# Redesigning a minibinder against a Nitrospiria acyloxyacyl hydrolase

Target, acyloxyacyl hydrolase from Nitrospiria: MMVFQGPGHTKEIELISIGTRVGINSETLGIPPTEKEDFEQYDVFAVIGLPWSWEFPSGWEIRWRLNATAGALRAAGDTGFITELSPGLSFTKPSWNLTFDLGGGWAYLSDYKFGKQDIGGPFQIIGHGGLTYHLPWHVSIGWRFHHMSDATIYGTDNRGVDLHMLELSYRF

Starting binder: SRKESAKRFVSLLRSLADSLPPDSPLAKVLRYAADMVEAAADNDEVSLDSAFNVGLGLADIARDLQ

A model of the two together, with the target as the first chain:
């Protein structure tokens, strides 16, 4: 039997944060490369809190979240748009001003061929994890690793995109 | 207050956007984020209606960047 010190009822669906992200791939950072081009992503993101959560005596809170983004993906002199939708889990320790989160879901791309790199097609699978530090002014800063691939939907030879992202957001 | 903090954050994003070429995707994204924060902060409560309006805002961004 697993014992939880959860809330007496579910939380309301609510807007948790809105922010912006900038991301670059490993090749641009000089870390051993995985992509054939230098990718950049700039987006707006929103985090929506879902009703299901758990609070533990240690102070940790776990909550389901929905992450949505819209922005631009650029490489090789071309710019396309990207939109993303990914459910995920957050693990927040309020006394540390810290949230860790993991998510996975889907992206849609207007462009998926960038110079030497063919991502495969417009529909992509994403997975990501992030660490967010909460400042007193309803402002948060974060780091995110973001993986995108077609999961062989468009074949086995396509190369996905791995991004390291910095985030700046406002908490409601 | 929350509204004061939101106004400062919005001002920061718009100032960053002003320092960039106006047609750059980053400048557009910064302005959209600022607009969405401002609109959401003007509401009296953070609710399902606010979350729905954010979704509409993101769809508009995708359309504009197309």
């Amino acid at each position: 039997m697993m014992v939880f010190q959860g809330p007496g009822h579910t939380k309301e669906i609510e807007l948790i944060s809105i922010g912006t992200r900038v991301g670059i791939n490993s090749e641009t950072l000089g870390i051993p490369p995985t992509e054939k081009e230098d990718f950049e992503q700039y987006d707006v993101f929103a985090v929506i809190g879902l009703p299901w959560s758990w609070e533990f005596p240690s102070g940790w809170e776990i909550r389901w979240r929905l992450n949505a983004t819209a922005g631009a993906l650029r490489a090789a002199g071309d710019t396309g748009f990207i939109t993303e939708l990914s459910p995920g889990l957050s693990f927040t320790k309020p006394s540390w001003n810290l949230t860790f989160d993991l998510g996975g879901g889907w992206a849609y791309l207007s462009d998926y061929k960038f110079g030497k790199q063919d991502i495969g097609g417009p529909f992509q699978i994403i997975g990501h994890g992030g660490l967010t530090y909460h400042l007193p002014w309803h402002v948060s800063i974060g780091w995110r690793f973001h993986h995108m691939s077609d999961a062989t939907i468009y074949g086995t030879d396509n190369r996905g995109v791995d991004l390291h992202m910095l985030e700046l957001s406002y908490r409601f | 207050s929350r509204k004061e903090s939101a106004k400062r954050f919005v001002s920061l994003l718009r100032s960053l956007a002003d320092s960039l070429p106006p047609d750059s995707p980053l400048a557009k994204v910064l302005r959209y984020a600022a607009d969405m924060v401002e609109a959401a902060a003007d509401n009296d409560e953070v609710s399902l209606d606010s979350a729905f309006n954010v979704g509409l805002g993101l769809a508009d961004i995708a359309r504009d960047l197309q």

Every structure and outcome here is a computed prediction, unverified by experiment.

## Round 1: Positions 12, 13, 51 and 62

Carrying Leu12 to Trp, Leu13 to Phe, Ala51 to Leu and Ala62 to Glu, the binder was predicted to be far weaker than the starting design, which remained the template. No reliable complex emerged. Both leucines, in the binder's helix 1, had grazed target Leu168, while the helix 3 alanines had rested on target Ile48 and Phe81, respectively. Added bulk, or charge beside an aromatic ring, may have spoiled the fit.

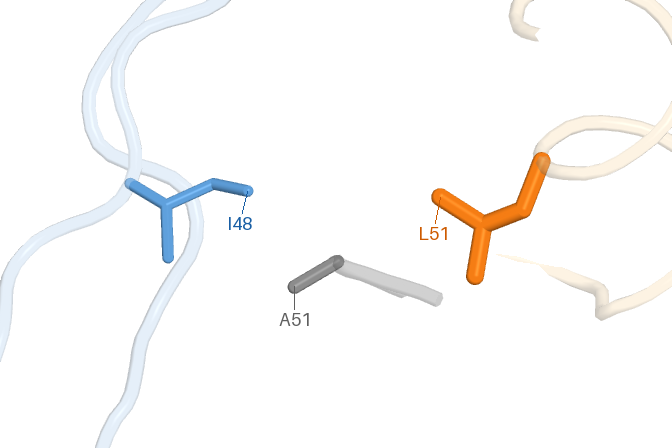
Ala51 to Leu overlaid on the earlier pose near target Ile48, with the old side chain gray, the new one orange and target residues blue. In every panel, a dashed line is a polar contact in that particular model; the text goes by what most predictions agree on, which may be fewer bonds.

## Round 2: Position 6

Ala6 to Trp brought a large predicted loss in complex formation and was discarded. The binder's helix 1 alanine had sat against target Tyr170, and the variant found no convincing placement. That spot probably lacked room for an indole ring.

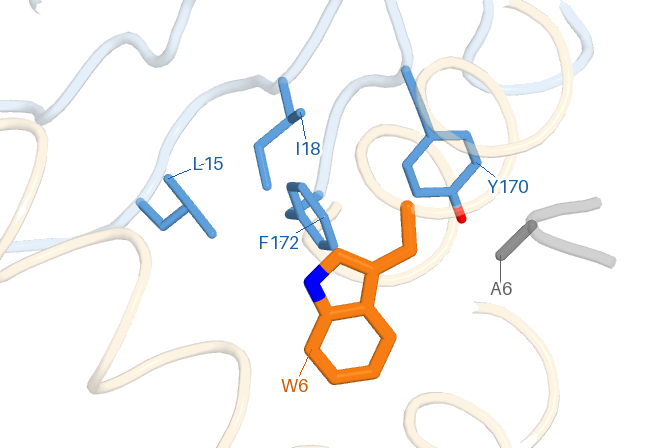
Ala6 to Trp overlaid on the earlier pose, with target Leu15, Ile18, Tyr170 and Phe172.

## Round 3: Position 51

With Ala51 to Ile, predicted affinity improved, and the variant became the template. The larger side chain kept alanine's contact with target Ile48 and also reached target Ile13, plausibly filling hydrophobic space that a methyl group could not.

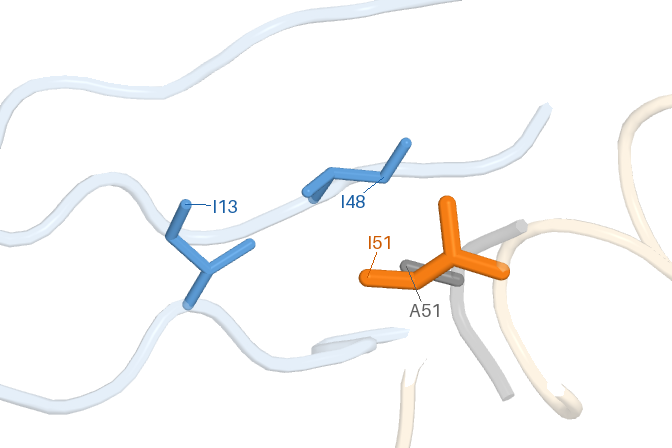
Ala51 to Ile with target Ile13 and Ile48.

## Round 4: Position 51

For the Ile51 to Arg variant, modelled affinity declined sharply, so isoleucine stayed. Arginine still touched target Ile13 and Ile48, and added a contact with target Glu14 and a hydrogen bond to Ile13's backbone. Those gains probably could not repay the cost of putting a charge among hydrophobic side chains.

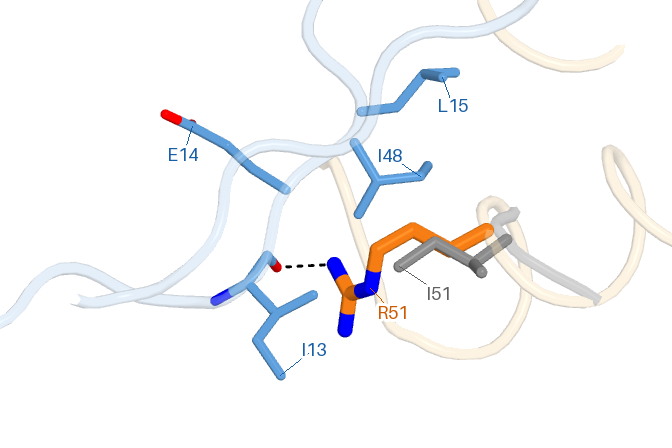
Ile51 to Arg with target Ile13, Glu14, Leu15 and Ile48.

## Round 5: Position 46

When Val46 to Trp was made, predicted recognition of the target deteriorated, and the mutation was dropped. This valine, in the binder loop before helix 3, had only brushed target Leu15. Tryptophan made no lasting contact, so its extra surface apparently went unused.

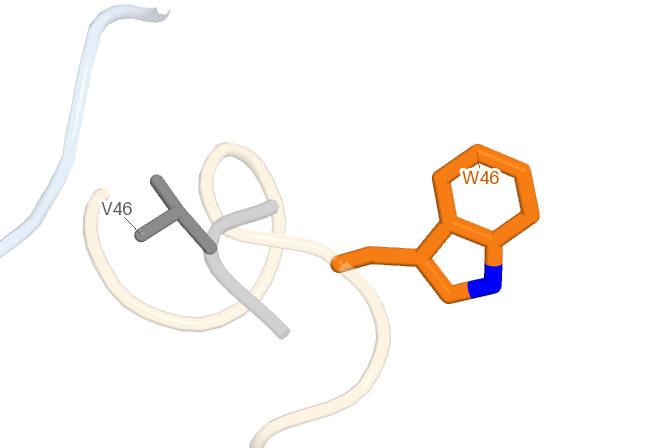
Val46 to Trp with the old binder overlaid on the new pose and no target residue close enough to draw.

## Round 6: Position 58

Leu58 to Ile was predicted to impair binding and was not kept. In helix 3, leucine had lain across target Val44, Ala68, Thr69 and Ala70, whereas isoleucine held only the two alanines. Branching nearer the backbone seemed to suit this patch less well.

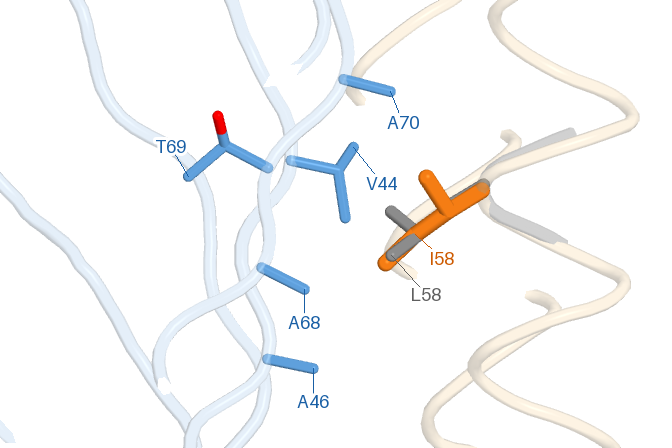
Leu58 to Ile with target Val44, Ala46, Ala68, Thr69 and Ala70.

## Round 7: Position 5

Carrying Ser5 to Asp, the binder was expected to bind much like the template, which stayed unchanged. Aspartate kept this helix 1 position against target Trp137 and added a hydrogen bond to target His138. An exposed hydrogen bond competes with water, which may explain the lack of benefit.

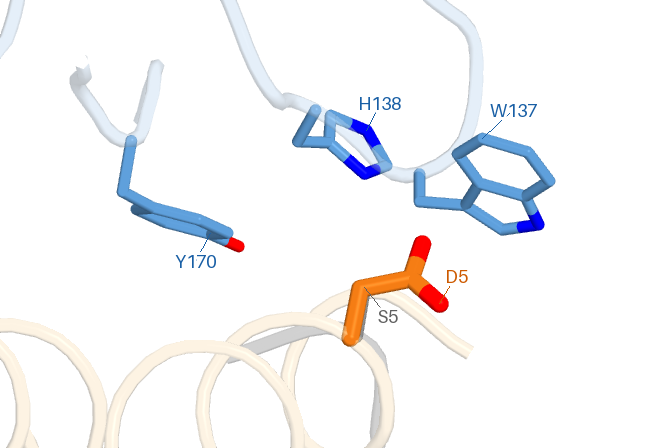
Ser5 to Asp with target Trp137, His138 and Tyr170.

## Round 8: Position 61

Ile61 to Val made no real difference to predicted complex formation, and isoleucine was retained. The shorter helix 3 side chain still met target Ala70 but let go of target Val44, suggesting that this second contact contributed little.

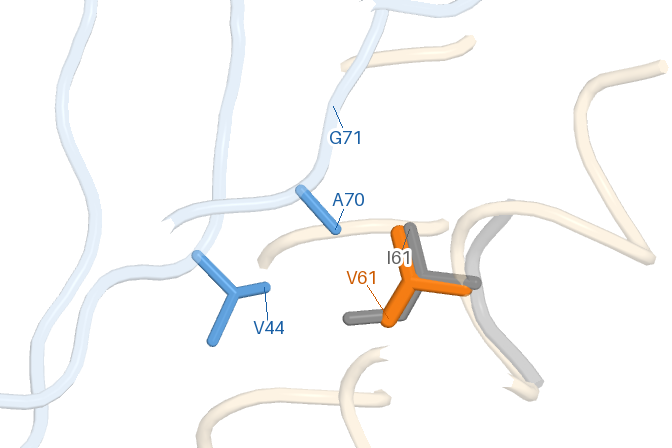
Ile61 to Val with target Val44, Ala70 and Gly71.

## Round 9: Position 54

With Val54 to Met, computed affinity worsened, so the template stood. Valine had pressed on target Leu15 from helix 3, while methionine went instead to target Ala46 and Ile48. A compact side chain may have fitted better than a long, flexible one.

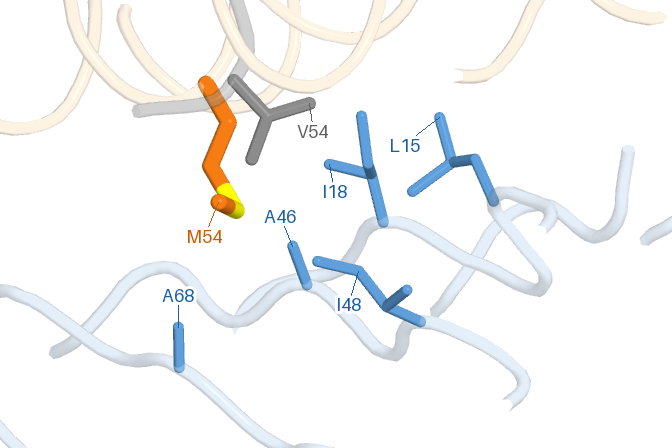
Val54 to Met with target Leu15, Ile18, Ala46, Ile48 and Ala68.

## Round 10: Positions 30, 41, 61 and 66

For the variant with Leu30 to Asp, Ala41 to Met, Ile61 to Phe and Gln66 to Glu, predicted affinity declined, and none was kept. In helix 2, Asp30 traded packing on target Thr20 for a hydrogen bond, and Met41 settled against target Phe172. The binder's Phe61 additionally reached target Gly71, but its terminal Glu66 lost hold of target Phe81. Lost packing and added charge may have outweighed the gains.

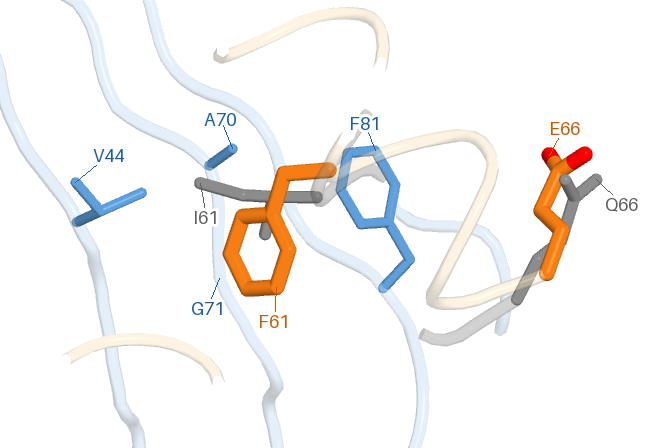
Ile61 to Phe and Gln66 to Glu with target Val44, Ala70, Gly71 and Phe81.

## Round 11: Positions 6, 9, 36 and 41

When Ala6 to Val, Phe9 to Tyr, Met36 to Lys and Ala41 to Leu were combined, predicted recognition deteriorated badly, and the set was rejected. No dependable pose remained. In the template, Phe9 had spanned target Val139, Leu168, Ser169 and Tyr170, and Met36 had covered target Ile18 and Val44. Polar groups on these largely hydrophobic patches, or crowding at either alanine position, could have been responsible.

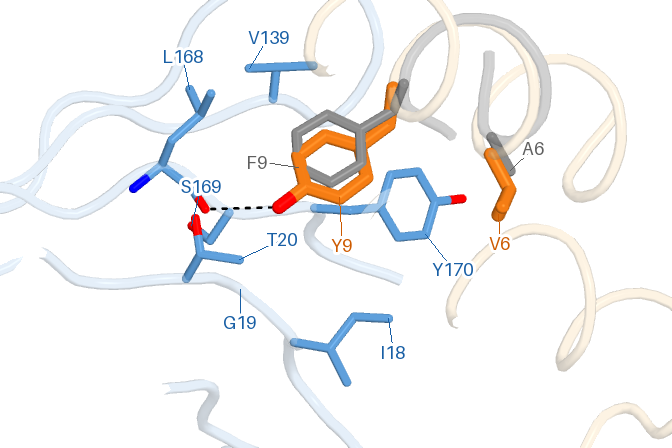
Phe9 to Tyr and Ala6 to Val with target Ile18, Thr20, Val139, Leu168, Ser169 and Tyr170.

## Round 12: Positions 5, 26 and 32

Ser5 to Asp, Leu26 to Ala and Tyr32 to Arg together were predicted to improve binding, giving a new template. Asp5 again hydrogen-bonded to target His138. In helix 2, Ala26 released target Val22 but kept Tyr42, and Arg32 leaned on target Val44, which tyrosine had only skimmed. Since Asp5 alone had been neutral, the gain likely involved the helix 2 mutations, though the contacts did not clearly explain it.

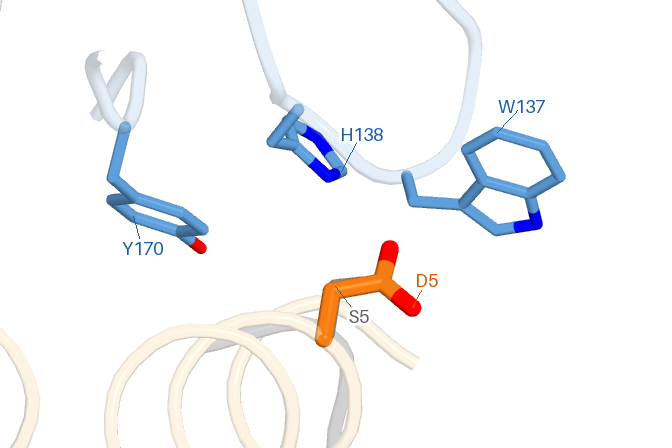
Ser5 to Asp with target Trp137, His138 and Tyr170.

## Round 13: Positions 9, 32 and 58

Carrying Phe9 to Tyr, Arg32 to Gln and Leu58 to Ile, the binder was modelled as far weaker, so the template held. Tyr9 kept phenylalanine's partners and added a hydrogen bond to the backbone of target Leu168. However, Gln32 lost target Val44, and Ile58 retained only target Ala70. Ile58 had been unfavorable alone, so it plausibly accounted for part of the drop.

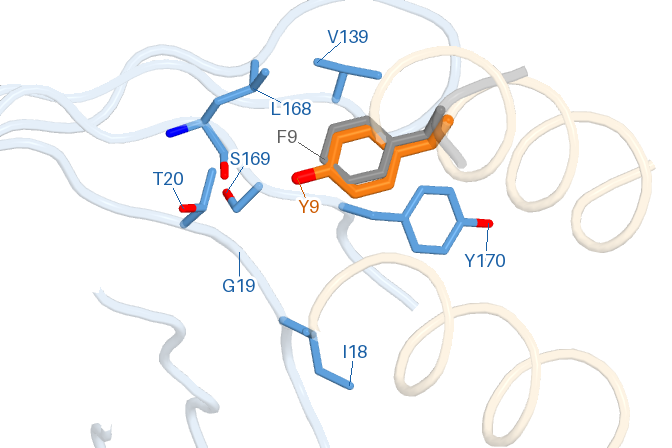
Phe9 to Tyr with target Ile18, Thr20, Val139, Leu168, Ser169 and Tyr170.

## Round 14: Positions 30, 33, 50 and 65

Leu30 to Trp, Ala33 to Thr, Ser50 to Thr and Leu65 to Phe brought a predicted gain in complex formation, and all were carried forward. Trp30 hydrogen-bonded to target Thr20 while, unlike the earlier aspartate, preserving the packing there. Thr33 extended from target Val44 to Gly19 and Thr20, and Thr50 just reached target Leu15. Near the end of helix 3, Phe65 added target Phe81 to its existing partners, Gly71 and Ala72. Broader coverage may have helped, though no mutation was tested separately.

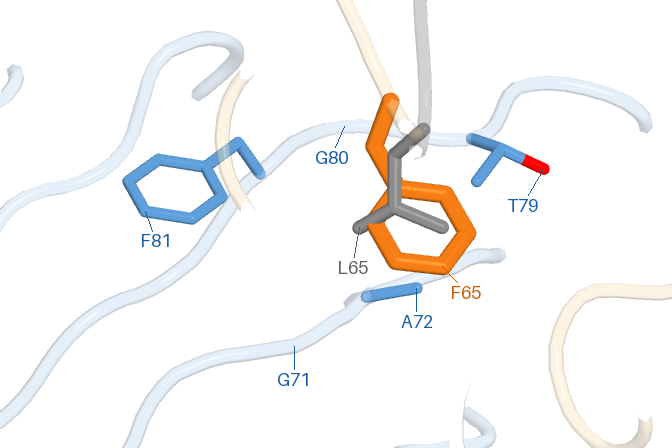
Leu65 to Phe with target Gly71, Ala72, Thr79, Gly80 and Phe81.

## Round 15: Positions 13, 40 and 65

With Leu13 to Ile, Ala40 to Met and Phe65 to Leu, predicted affinity worsened, and the template was kept. The binder's Ile13 sat more firmly on target Leu168, and Met40 spread from target Phe172 to Leu15 and Ile18. Leu65 lost target Gly71, however, and the binder's Leu48 and Val54 slipped off target Ile13 and Ile18, respectively. The added bulk may have displaced neighboring contacts.

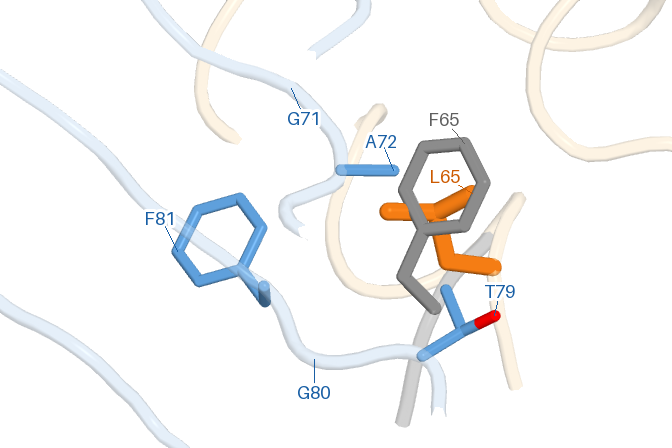
Phe65 to Leu with target Gly71, Ala72, Thr79, Gly80 and Phe81.

## Round 16: Positions 6, 9, 48 and 65

For the variant with Ala6 to Glu, Phe9 to Lys, Leu48 to Pro and Phe65 to Trp, modelled affinity fell steeply, and it was discarded. Its placement was uncertain. Charges had replaced two nonpolar contacts with target Tyr170, proline had replaced the helix 3 leucine on target Ile13, and a larger ring had replaced the one on target Phe81. Any of these could have disrupted packing.

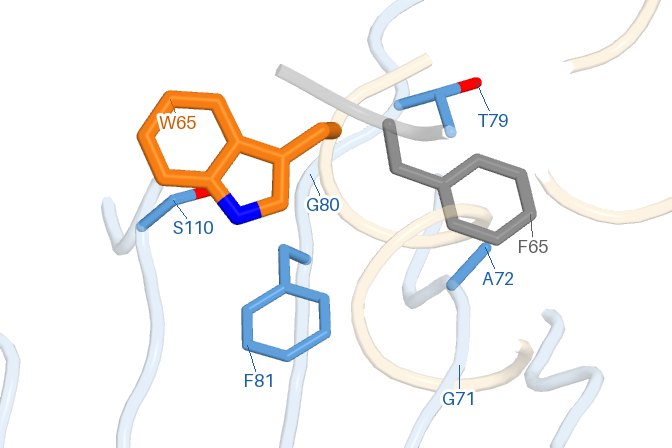
Phe65 to Trp overlaid on the earlier pose, with target Gly71, Ala72, Thr79, Gly80 and Phe81.

## Round 17: Positions 2, 9 and 41

When Arg2 to Val, Phe9 to Ile and Ala41 to Pro were made, predicted recognition deteriorated severely, and the template stayed. No trustworthy complex was obtained. The binder's Arg2 had touched target His138 and made hydrogen bonds involving backbone atoms with target Tyr170 and Phe172. Valine lacked its reach, isoleucine lacked Phe9's broad ring, and proline may have distorted helix 2.

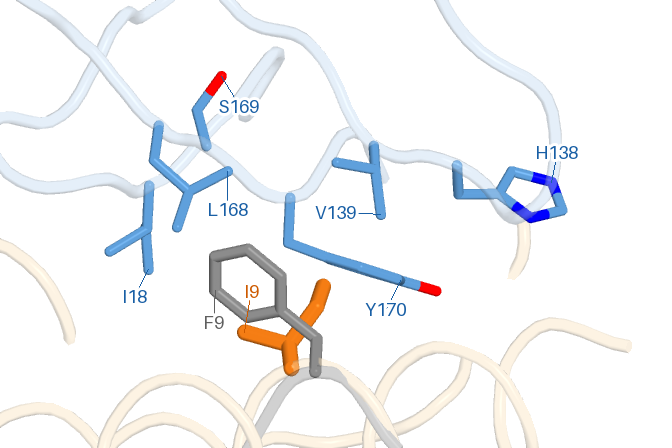
Phe9 to Ile overlaid on the earlier pose, with target Ile18, His138, Val139, Leu168, Ser169 and Tyr170.

## What the target wants from a binder

The best design was the round 14 template, which combined the mutations from rounds 3, 12 and 14. It was predicted to bind far better than the start, with a confidently modelled interface.

Final binder: SRKEDAKRFVSLLRSLADSLPPDSPAAKVWRRTADMVEAAADNDEVSLDTIFNVGLGLADIARDFQ

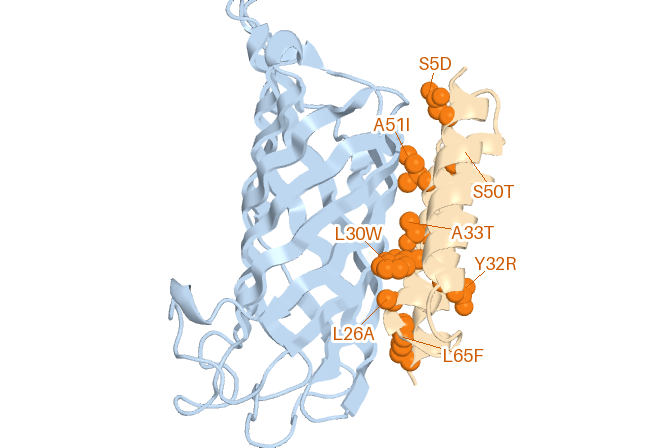
The final complex, with the target pale blue, the binder pale orange and side chains that differ from the start as orange spheres.

The predictions favored mostly hydrophobic side chains fitted closely to the target's strands. In the binder's helix 3, the clearest preferences were Ile51 between target Ile13 and Ile48, compact Val54, and Leu58 across target Val44, Ala68 and Ala70. Position 61 accepted isoleucine or valine.

In helix 1, they favored small Ala6 against target Tyr170 and Phe9 across target Val139 and Leu168 to Tyr170, although Phe9 was only ever replaced alongside other residues. Arg2 and Asp5 supplied polar contacts around target His138. In helix 2, Met36 and Val37 covered target Ile18. Trp30 and Thr33 at target Thr20, and Phe65 at target Phe81, were supported only as part of a group.

The predictions argued against bulk at binder position 6, tryptophan at 46, arginine at 51, methionine at 54 and isoleucine at 58. They also cautioned against designing for hydrogen bonds alone, since no new one accompanied a gain unless the packing changed too.